Side-chain changes in a minibinder modelled against TrmB

The target was the sugar-specific transcriptional regulator TrmB from Nitrososphaerota, or possibly one domain of it: MEKSLLIQYLGDTPKLRIIDFFLENRSDYSKKEIIENTGISKTTFYKVWDDLVQFGIVKETRKYGMAQLYTLDESNPVIKKFMALDAELAKQAMKKATNKLAVAS

The starting design was a minibinder of 91 residues: SAKEEASADLDVLKDVFYKVAGDQVIVNLLKKFKKILAKKASKKVVKELKKTFKQLLDRIDAVPVTPKRRKNIRIAAKLAERYLIQVLRAD

In silico complex, binder last:
């Protein structure tokens, strides 16, 4: 499985896996769904989750049945900076990939 | 502006994809990305962008190119989508 450019550039940490998951999957999810999709152990997930909530990185949205759903807090300036960094990494990688295509053809 | 820069980057991508795949449907889909990018950001506009990207990937999988060329075209297309989504949402 290829890691995202954000993870490759900044390092593969539990907090960044969660942020990166939400940058790619812009919806709300339960904690169980986040754990399943990030591949983070339950123990590690809960160690970092309170920090993400406390610093406003993730926020509650709604309940679905008994499960609380969460999403990325896009109004947070820190998240806006992550989105801008992700965009710049994608832009530079796209331009490099485009140039490789042009040269090979 | 970020949108103007992204639109120019899409023009380069469009020309390269035509050179390597020779497919007008792919070109038309990339032109559609430019039109979507010009719209005011909203959940509907982002949904439209994602739908258009799915159509692009489906078409890339159908054009008669080598497996290696197809893989490289797909990589560039996926990077473009991620770039454009963030440009729209930063607006």

The site lay mostly along a helical stretch of the target from M83 to A104, where M94, L101 and several alanines offered nonpolar surface. Beside it was a charged patch containing the target's D20, E24 and R26. The starting binder met this site with its first and fourth helices.

All the structures and outcomes here were computed, so any gain or loss in binding is a prediction that no experiment has checked. I will call the best design at each moment the parent, and each candidate was built from it and compared with it. Changed positions always belong to the binder.

The first candidate changed A to D at position 80, in the fourth helix, where the alanine rested against the target's M94. The calculation strongly disfavored it, and could not place the binder with any confidence. A carboxylate pressed against methionine would probably give up water without gaining a partner for its charge.

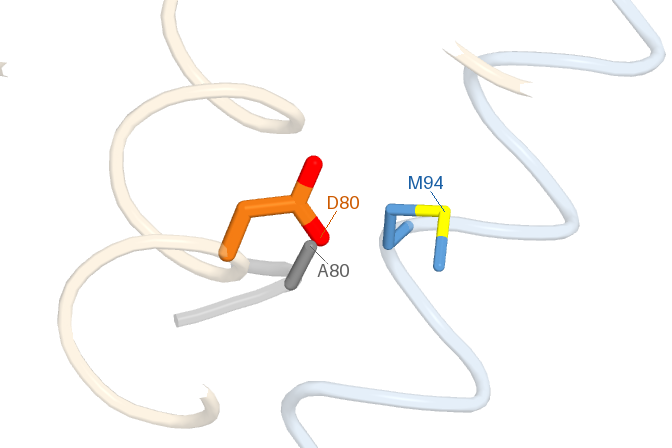
A to D at position 80 beside the target's M94, with the old side chain gray, the new one orange and target residues blue. These views use one predicted model apiece and draw its polar contacts as dashes; some don't hold up in repeat predictions, and the text doesn't count them.

Next came I to M at position 73, in the same helix, where isoleucine touched the target's L101. This was favored, and the candidate became the parent. Methionine met the same leucine, perhaps fitting it better with a flexible, unbranched chain. Elsewhere, the binder's K43 approached the target's S27 and R62, and its R69 replaced its V20 against the target's S105.

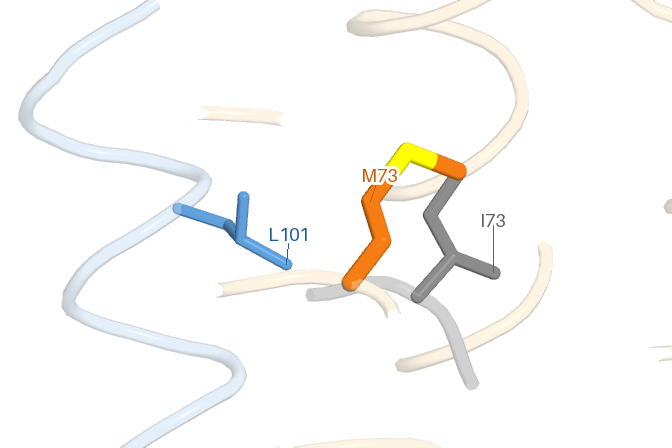
I to M at position 73, with the target's L101.

That methionine, lying against the target's L101, was then replaced: M to L at position 73. The calculation disfavored the change, so methionine stayed. Leucine still reached L101, but the binder's K43 and V46 lost contacts. Since all three side chains were nonpolar and found the same partner, shape was the likely difference.

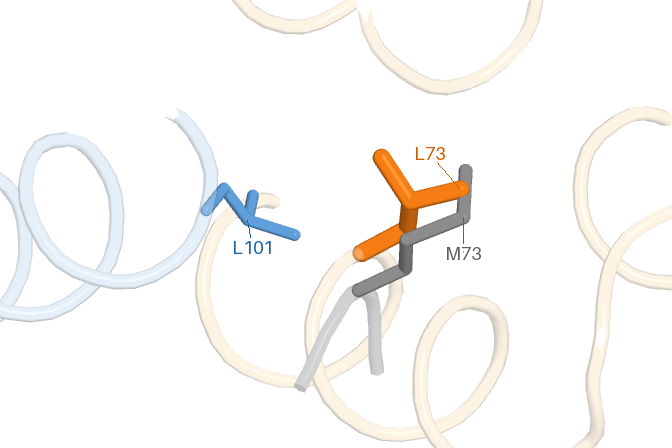
M to L at position 73, with the target's L101.

Another candidate combined L to Q at position 13, K to Q at position 50 and R to A at position 89. In the first helix, L13 touched the target's T98. In the third, K50 made a salt bridge and a backbone hydrogen bond with the target's E24. In the fourth, R89 paired with the target's E74, bonded to its F22 backbone and lay against its M83 and positively charged R26.

The combination was strongly favored, and all three changes were carried forward. The binder's Q13 hydrogen-bonded to T98 and reached the target's M94, Q50 kept only the backbone bond, and A89 made little contact. The target's R26 now engaged the binder's I85 and Q86, and its A97 met the binder's A76. Relief of repulsion between the arginines may have helped, as may the new hydrogen bonds, but no single change could be credited.

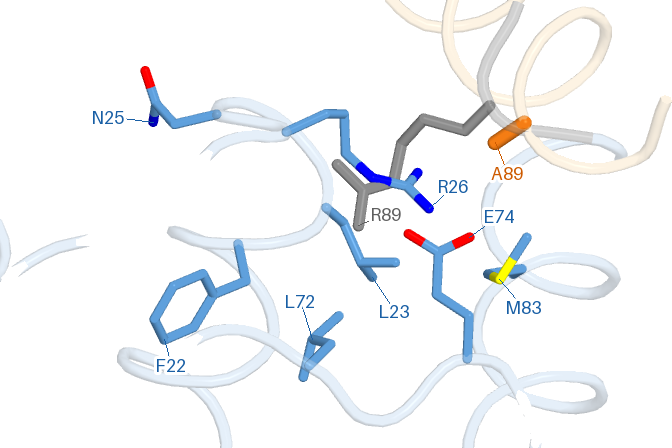
R to A at position 89, among target residues including F22, R26, E74 and M83.

With A to S at position 80, the alanine against the target's M94 gained a hydroxyl. The calculation had no real preference, and alanine was kept. Serine only grazed M94. Taken with the aspartate result, this suggested that the spot could accept a small neutral group more readily than a larger, charged one.

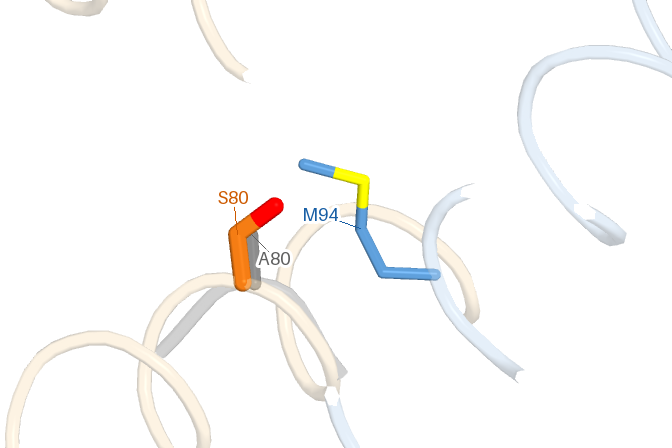
A to S at position 80, beside the target's M94.

The change of A to I at position 89 enlarged a residue that scarcely reached the target's R26, E74 and M83. It was disfavored. Isoleucine did settle against M83, but the binder's Q50 lost its backbone bond and its Q86 no longer packed against the target's D86. The added bulk may have nudged other contacts out of place.

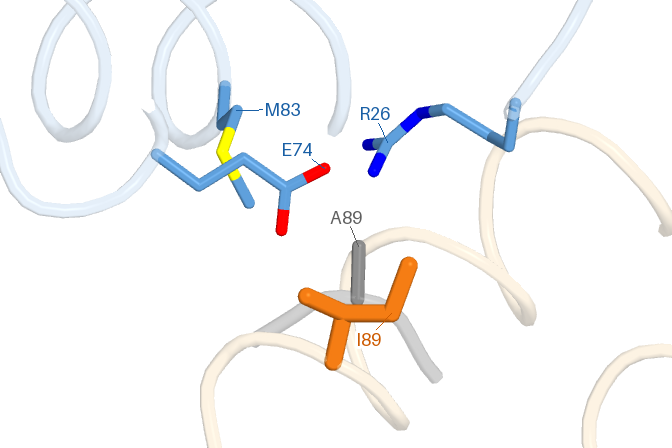
A to I at position 89, with the target's R26, E74 and M83.

Then came L to K at position 10, R to L at position 69 and L to F at position 79 together. In the first helix, L10 brushed the target's M94; in the fourth, R69 touched the target's S105, and L79 its A93 and M94. The calculation strongly disfavored the set, and gave no reliable arrangement of the complex. A new charge or a large ring near M94 could have been responsible, though the effects were not separable.

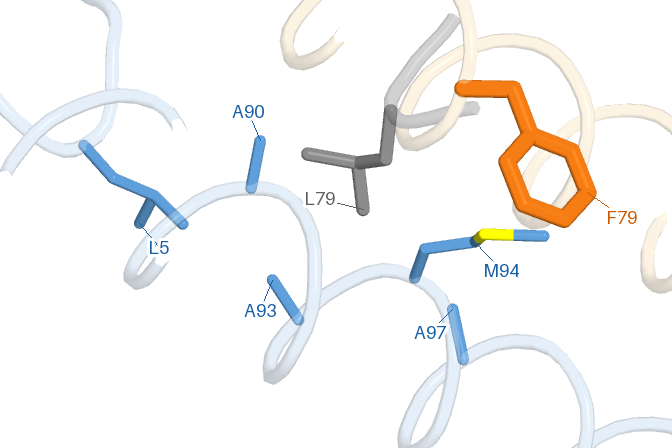
L to F at position 79, laid onto the parent's pose, near the target's A90, A93, M94 and A97.

On its own, L to I at position 79 altered the branching of the side chain against the target's A93 and M94. This candidate was disfavored. Isoleucine kept both partners and added the target's A90, but the binder's R82 lost that alanine, and its E5 and D9 lost packing against target lysines. Branching close to the backbone may have shifted how the helices sat.

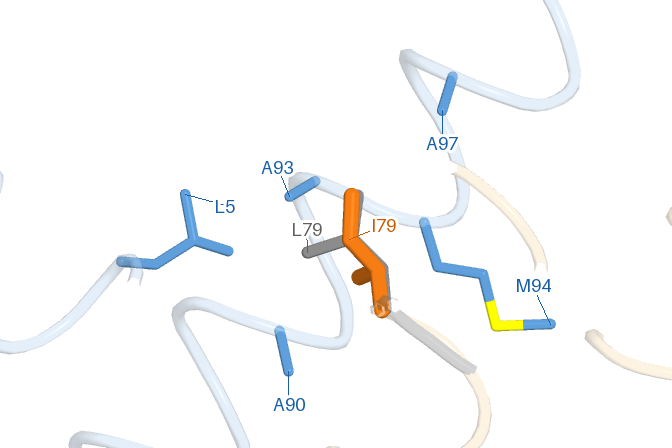
L to I at position 79, near the target's A90, A93 and M94.

Along the fourth helix, one candidate joined R to W at position 69, N to F at position 72 and I to E at position 85. The old residues touched the target's S105, L101 and R26, respectively. The result was strongly disfavored, with no trustworthy pose from which to read contacts. Crowding by the rings was one possible cause, and an extra acid near the target's E24 was another.

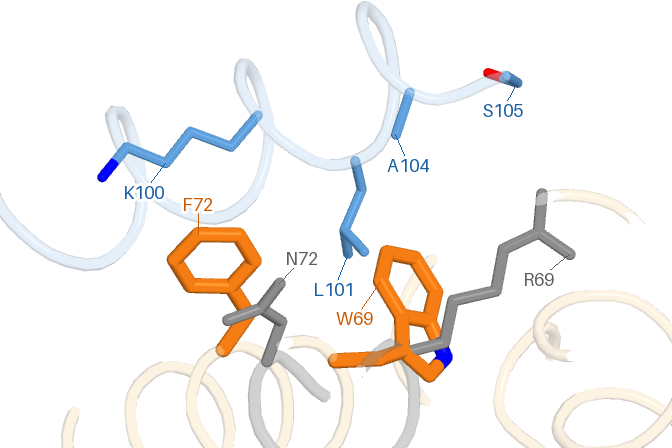
R to W at position 69 and N to F at position 72, with the target's K100, L101, A104 and S105.

The change of R to K at position 82 concerned a fourth-helix arginine that formed salt bridges with the target's D20, E24 and D86 and lay against its A90. The calculation strongly disfavored it. Lysine carried the same charge, yet made none of those bridges and hardly reached A90. Arginine's broad guanidinium group could probably span several acids in a way that a single amino group could not.

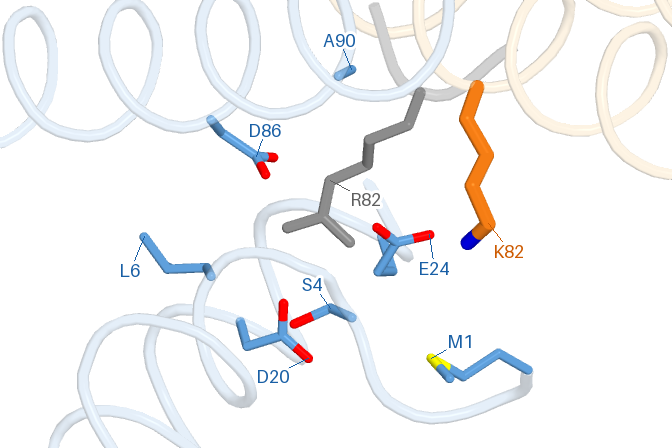
R to K at position 82, among target residues including D20, E24, D86 and A90.

The next candidate carried E to N at position 5, Y to W at position 83 and I to W at position 85. The binder's E5 paired with the target's K91, Y83 lay across the target's A90, K91 and M94, and I85 touched the target's R26. Together the changes were strongly disfavored. Both tryptophans kept the old partners, and W83 added the target's A87, but N5 held no lasting contact, and the binder's Q13 and A80 came away from M94. The lost salt bridge, the larger rings or both may have been to blame.

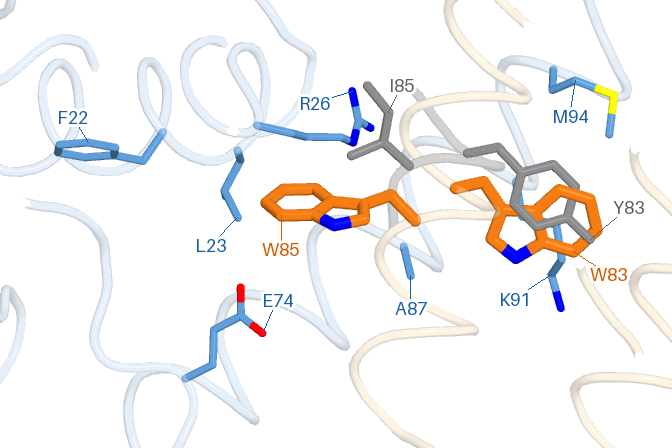
Y to W at position 83 and I to W at position 85, near the target's R26, A87, K91 and M94.

Q to K at position 50 put back the starting residue where glutamine hydrogen-bonded to the backbone of the target's E24. The calculation favored this, giving a new parent. Lysine kept the bond and restored the salt bridge, the likely source of the gain, while the binder's R82 added packing against the target's L23 and E24. The earlier trio had apparently succeeded in spite of its glutamine at this position.

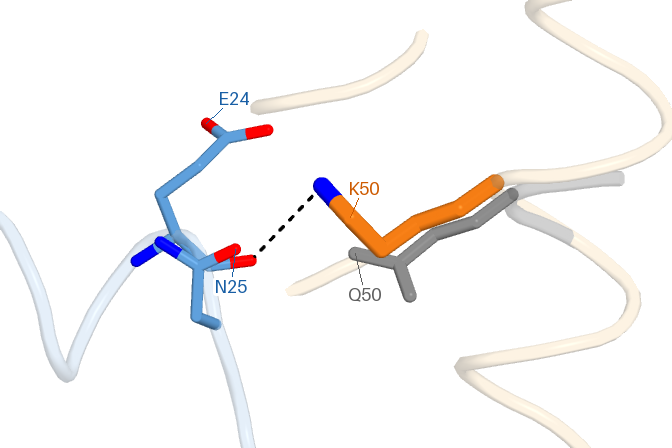
Q to K at position 50, with the target's E24 and N25.

In the first helix, D to Q at position 9 replaced an aspartate that touched the target's M94 and formed a salt bridge with its K95. The outcome was about even, and the parent stood. Glutamine lay against both residues without the bridge, suggesting that this charge pair contributed little or was readily compensated.

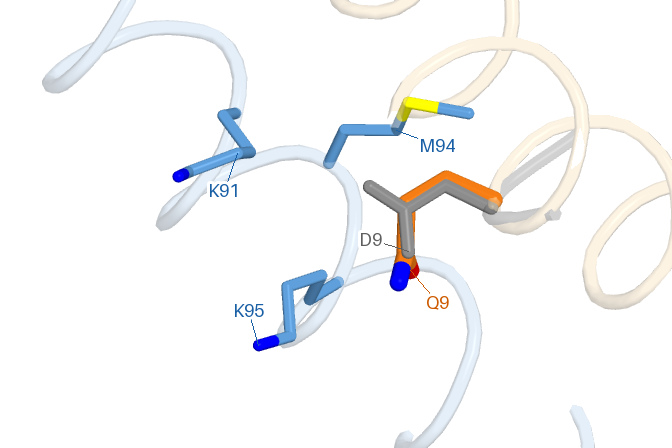
D to Q at position 9, with the target's K91, M94 and K95.

In the third helix, V to F at position 46 enlarged a side chain resting on the target's R26. It was favored by the calculation and passed into the parent. Phenylalanine had the same partner, so the contacts alone did not explain the gain. A flat ring may simply have covered the arginine better.

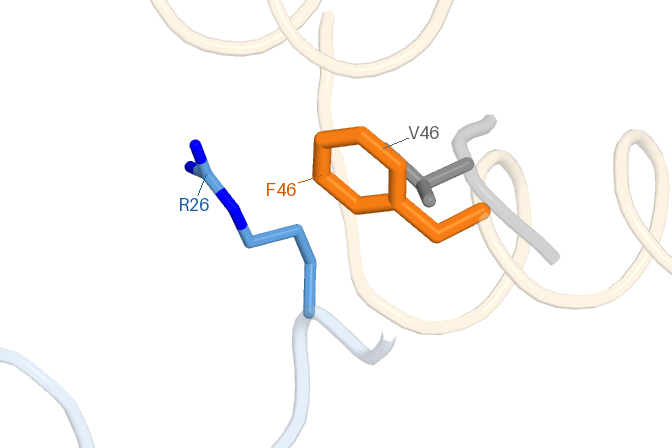
V to F at position 46, beside the target's R26.

R to Q at position 69 removed the arginine that touched the target's S105. The calculation neither favored nor disfavored it, and arginine remained. Glutamine only skimmed the target's L101, so the contact with S105, at the very end of the chain, seemed dispensable.

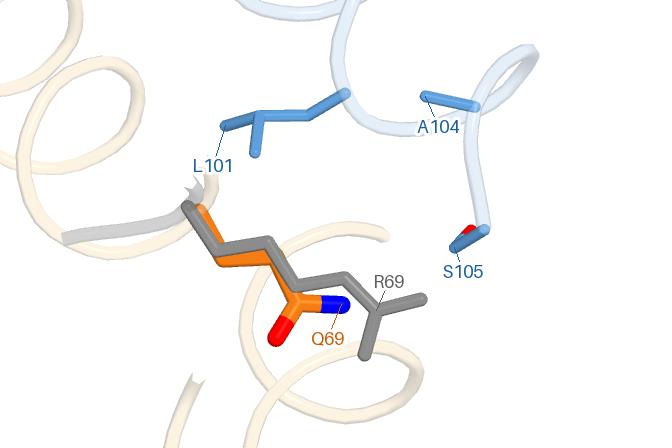
R to Q at position 69, with the target's L101, A104 and S105.

Near the binder's own end, A to L at position 90 replaced an alanine in faint contact with the target's M83. This was strongly disfavored. The binder took up a different pose, in which leucine had no consistent partner. The original arrangement may have lacked room for it, although the contacts did not establish that.

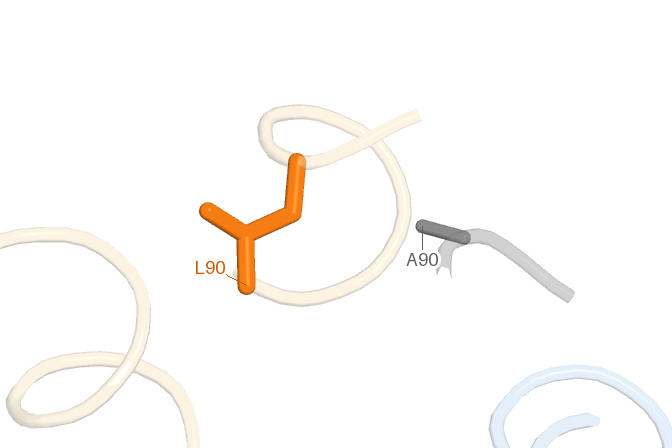
A to L at position 90, with the old binder laid onto the new pose and no target residue near enough to draw.

A further candidate combined Q to V at position 13, R to Q at position 69 and L to G at position 79. On the target, the glutamine had engaged M94 and T98, the arginine S105, and the leucine A93 and M94. The calculation rated it about level with the parent, which was retained. V13 kept only M94, Q69 met the target's L101, and G79 made almost no contact. New packing, including the binder's N72 on the target's K100 and its I75 on the target's A97, may have offset the losses.

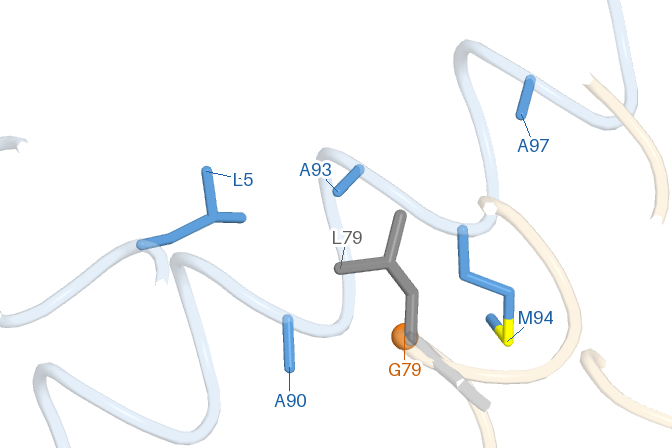
L to G at position 79, near the target's A90, A93, M94 and A97.

A to L at position 76 fell where the fourth helix met the target's A97, alanine against alanine. The calculation strongly disfavored it. Leucine contacted the target's M94 instead, while the binder's E5 lost packing on the target's K91 and its D9 lost the bridge to K95. The larger side chain probably wedged apart closely set helices.

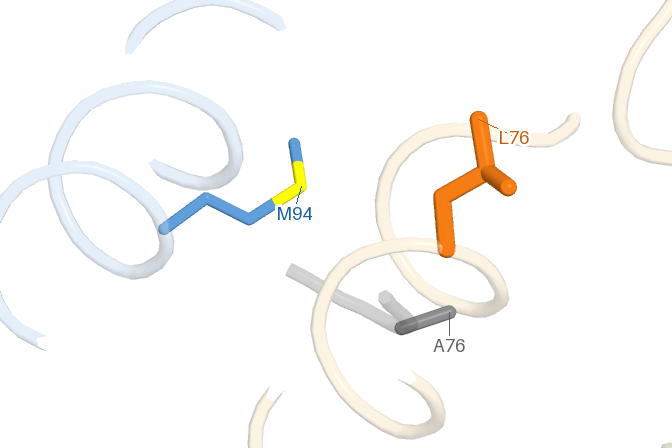
A to L at position 76 beside the target's M94, with the old binder laid onto the new pose.

Around the charged patch, a candidate brought together F to Y at position 46, K to Y at position 50 and I to L at position 85. The phenylalanine touched the target's R26, the lysine paired with its E24, and the isoleucine touched both. The calculation was essentially indifferent, and the parent stayed. Y46 still lay on R26, L85 kept only E24, and Y50 hydrogen-bonded to the backbone of both. The added bond may have made up for the missing salt bridge.

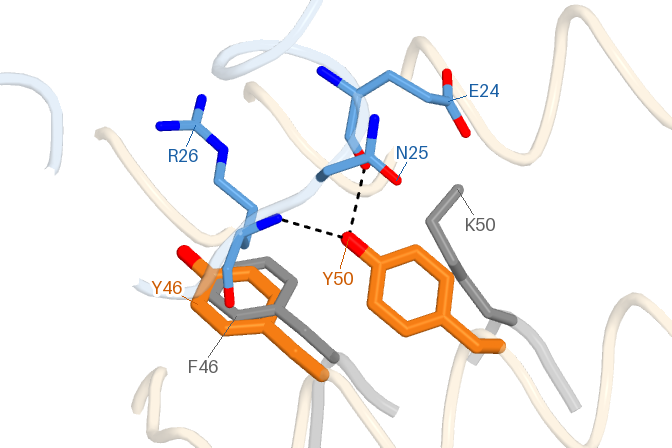
K to Y at position 50 and F to Y at position 46, with the target's E24, N25 and R26.

The best design overall, strongly favored over the start and with a confidently predicted interface, was this: SAKEEASADLDVQKDVFYKVAGDQVIVNLLKKFKKILAKKASKKVFKELKKTFKQLLDRIDAVPVTPKRRKNMRIAAKLAERYLIQVLAAD

It carried L to Q at position 13, V to F at position 46, I to M at position 73 and R to A at position 89.

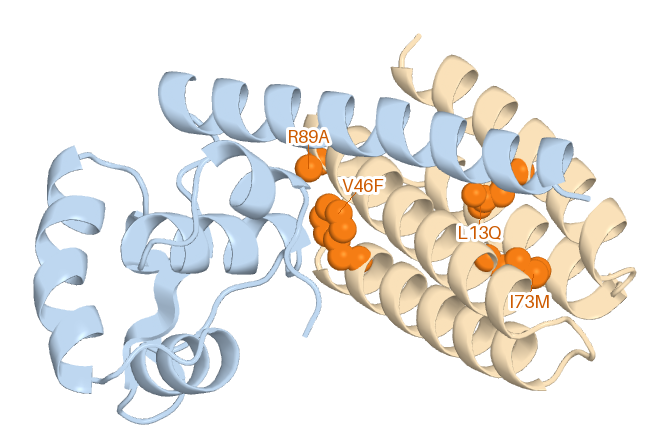
The whole final complex, with the target pale blue, the binder pale orange and side chains that differ from the start as orange spheres.

So what did this target want from a binder? At the charged patch, the predictions favored arginine at binder position 82 for the target's D20, E24 and D86, lysine over glutamine at 50 for E24, and an aromatic ring at 46 against R26. Along the target's helix, they favored methionine at binder position 73 against L101, and small, uncharged residues at 76 and 80 facing A97 and M94. The binder's E5, Q13, Y83 and I85 also carried the modelled interface, but were changed only in combinations, while positions 9 and 69 each tolerated glutamine.

The predictions argued against aspartate at binder position 80, lysine at 82, isoleucine at 79, and bulky replacements for the alanines at 76, 89 and 90. At those alanines, leaving the two proteins room to sit close appeared to matter more than adding nonpolar surface.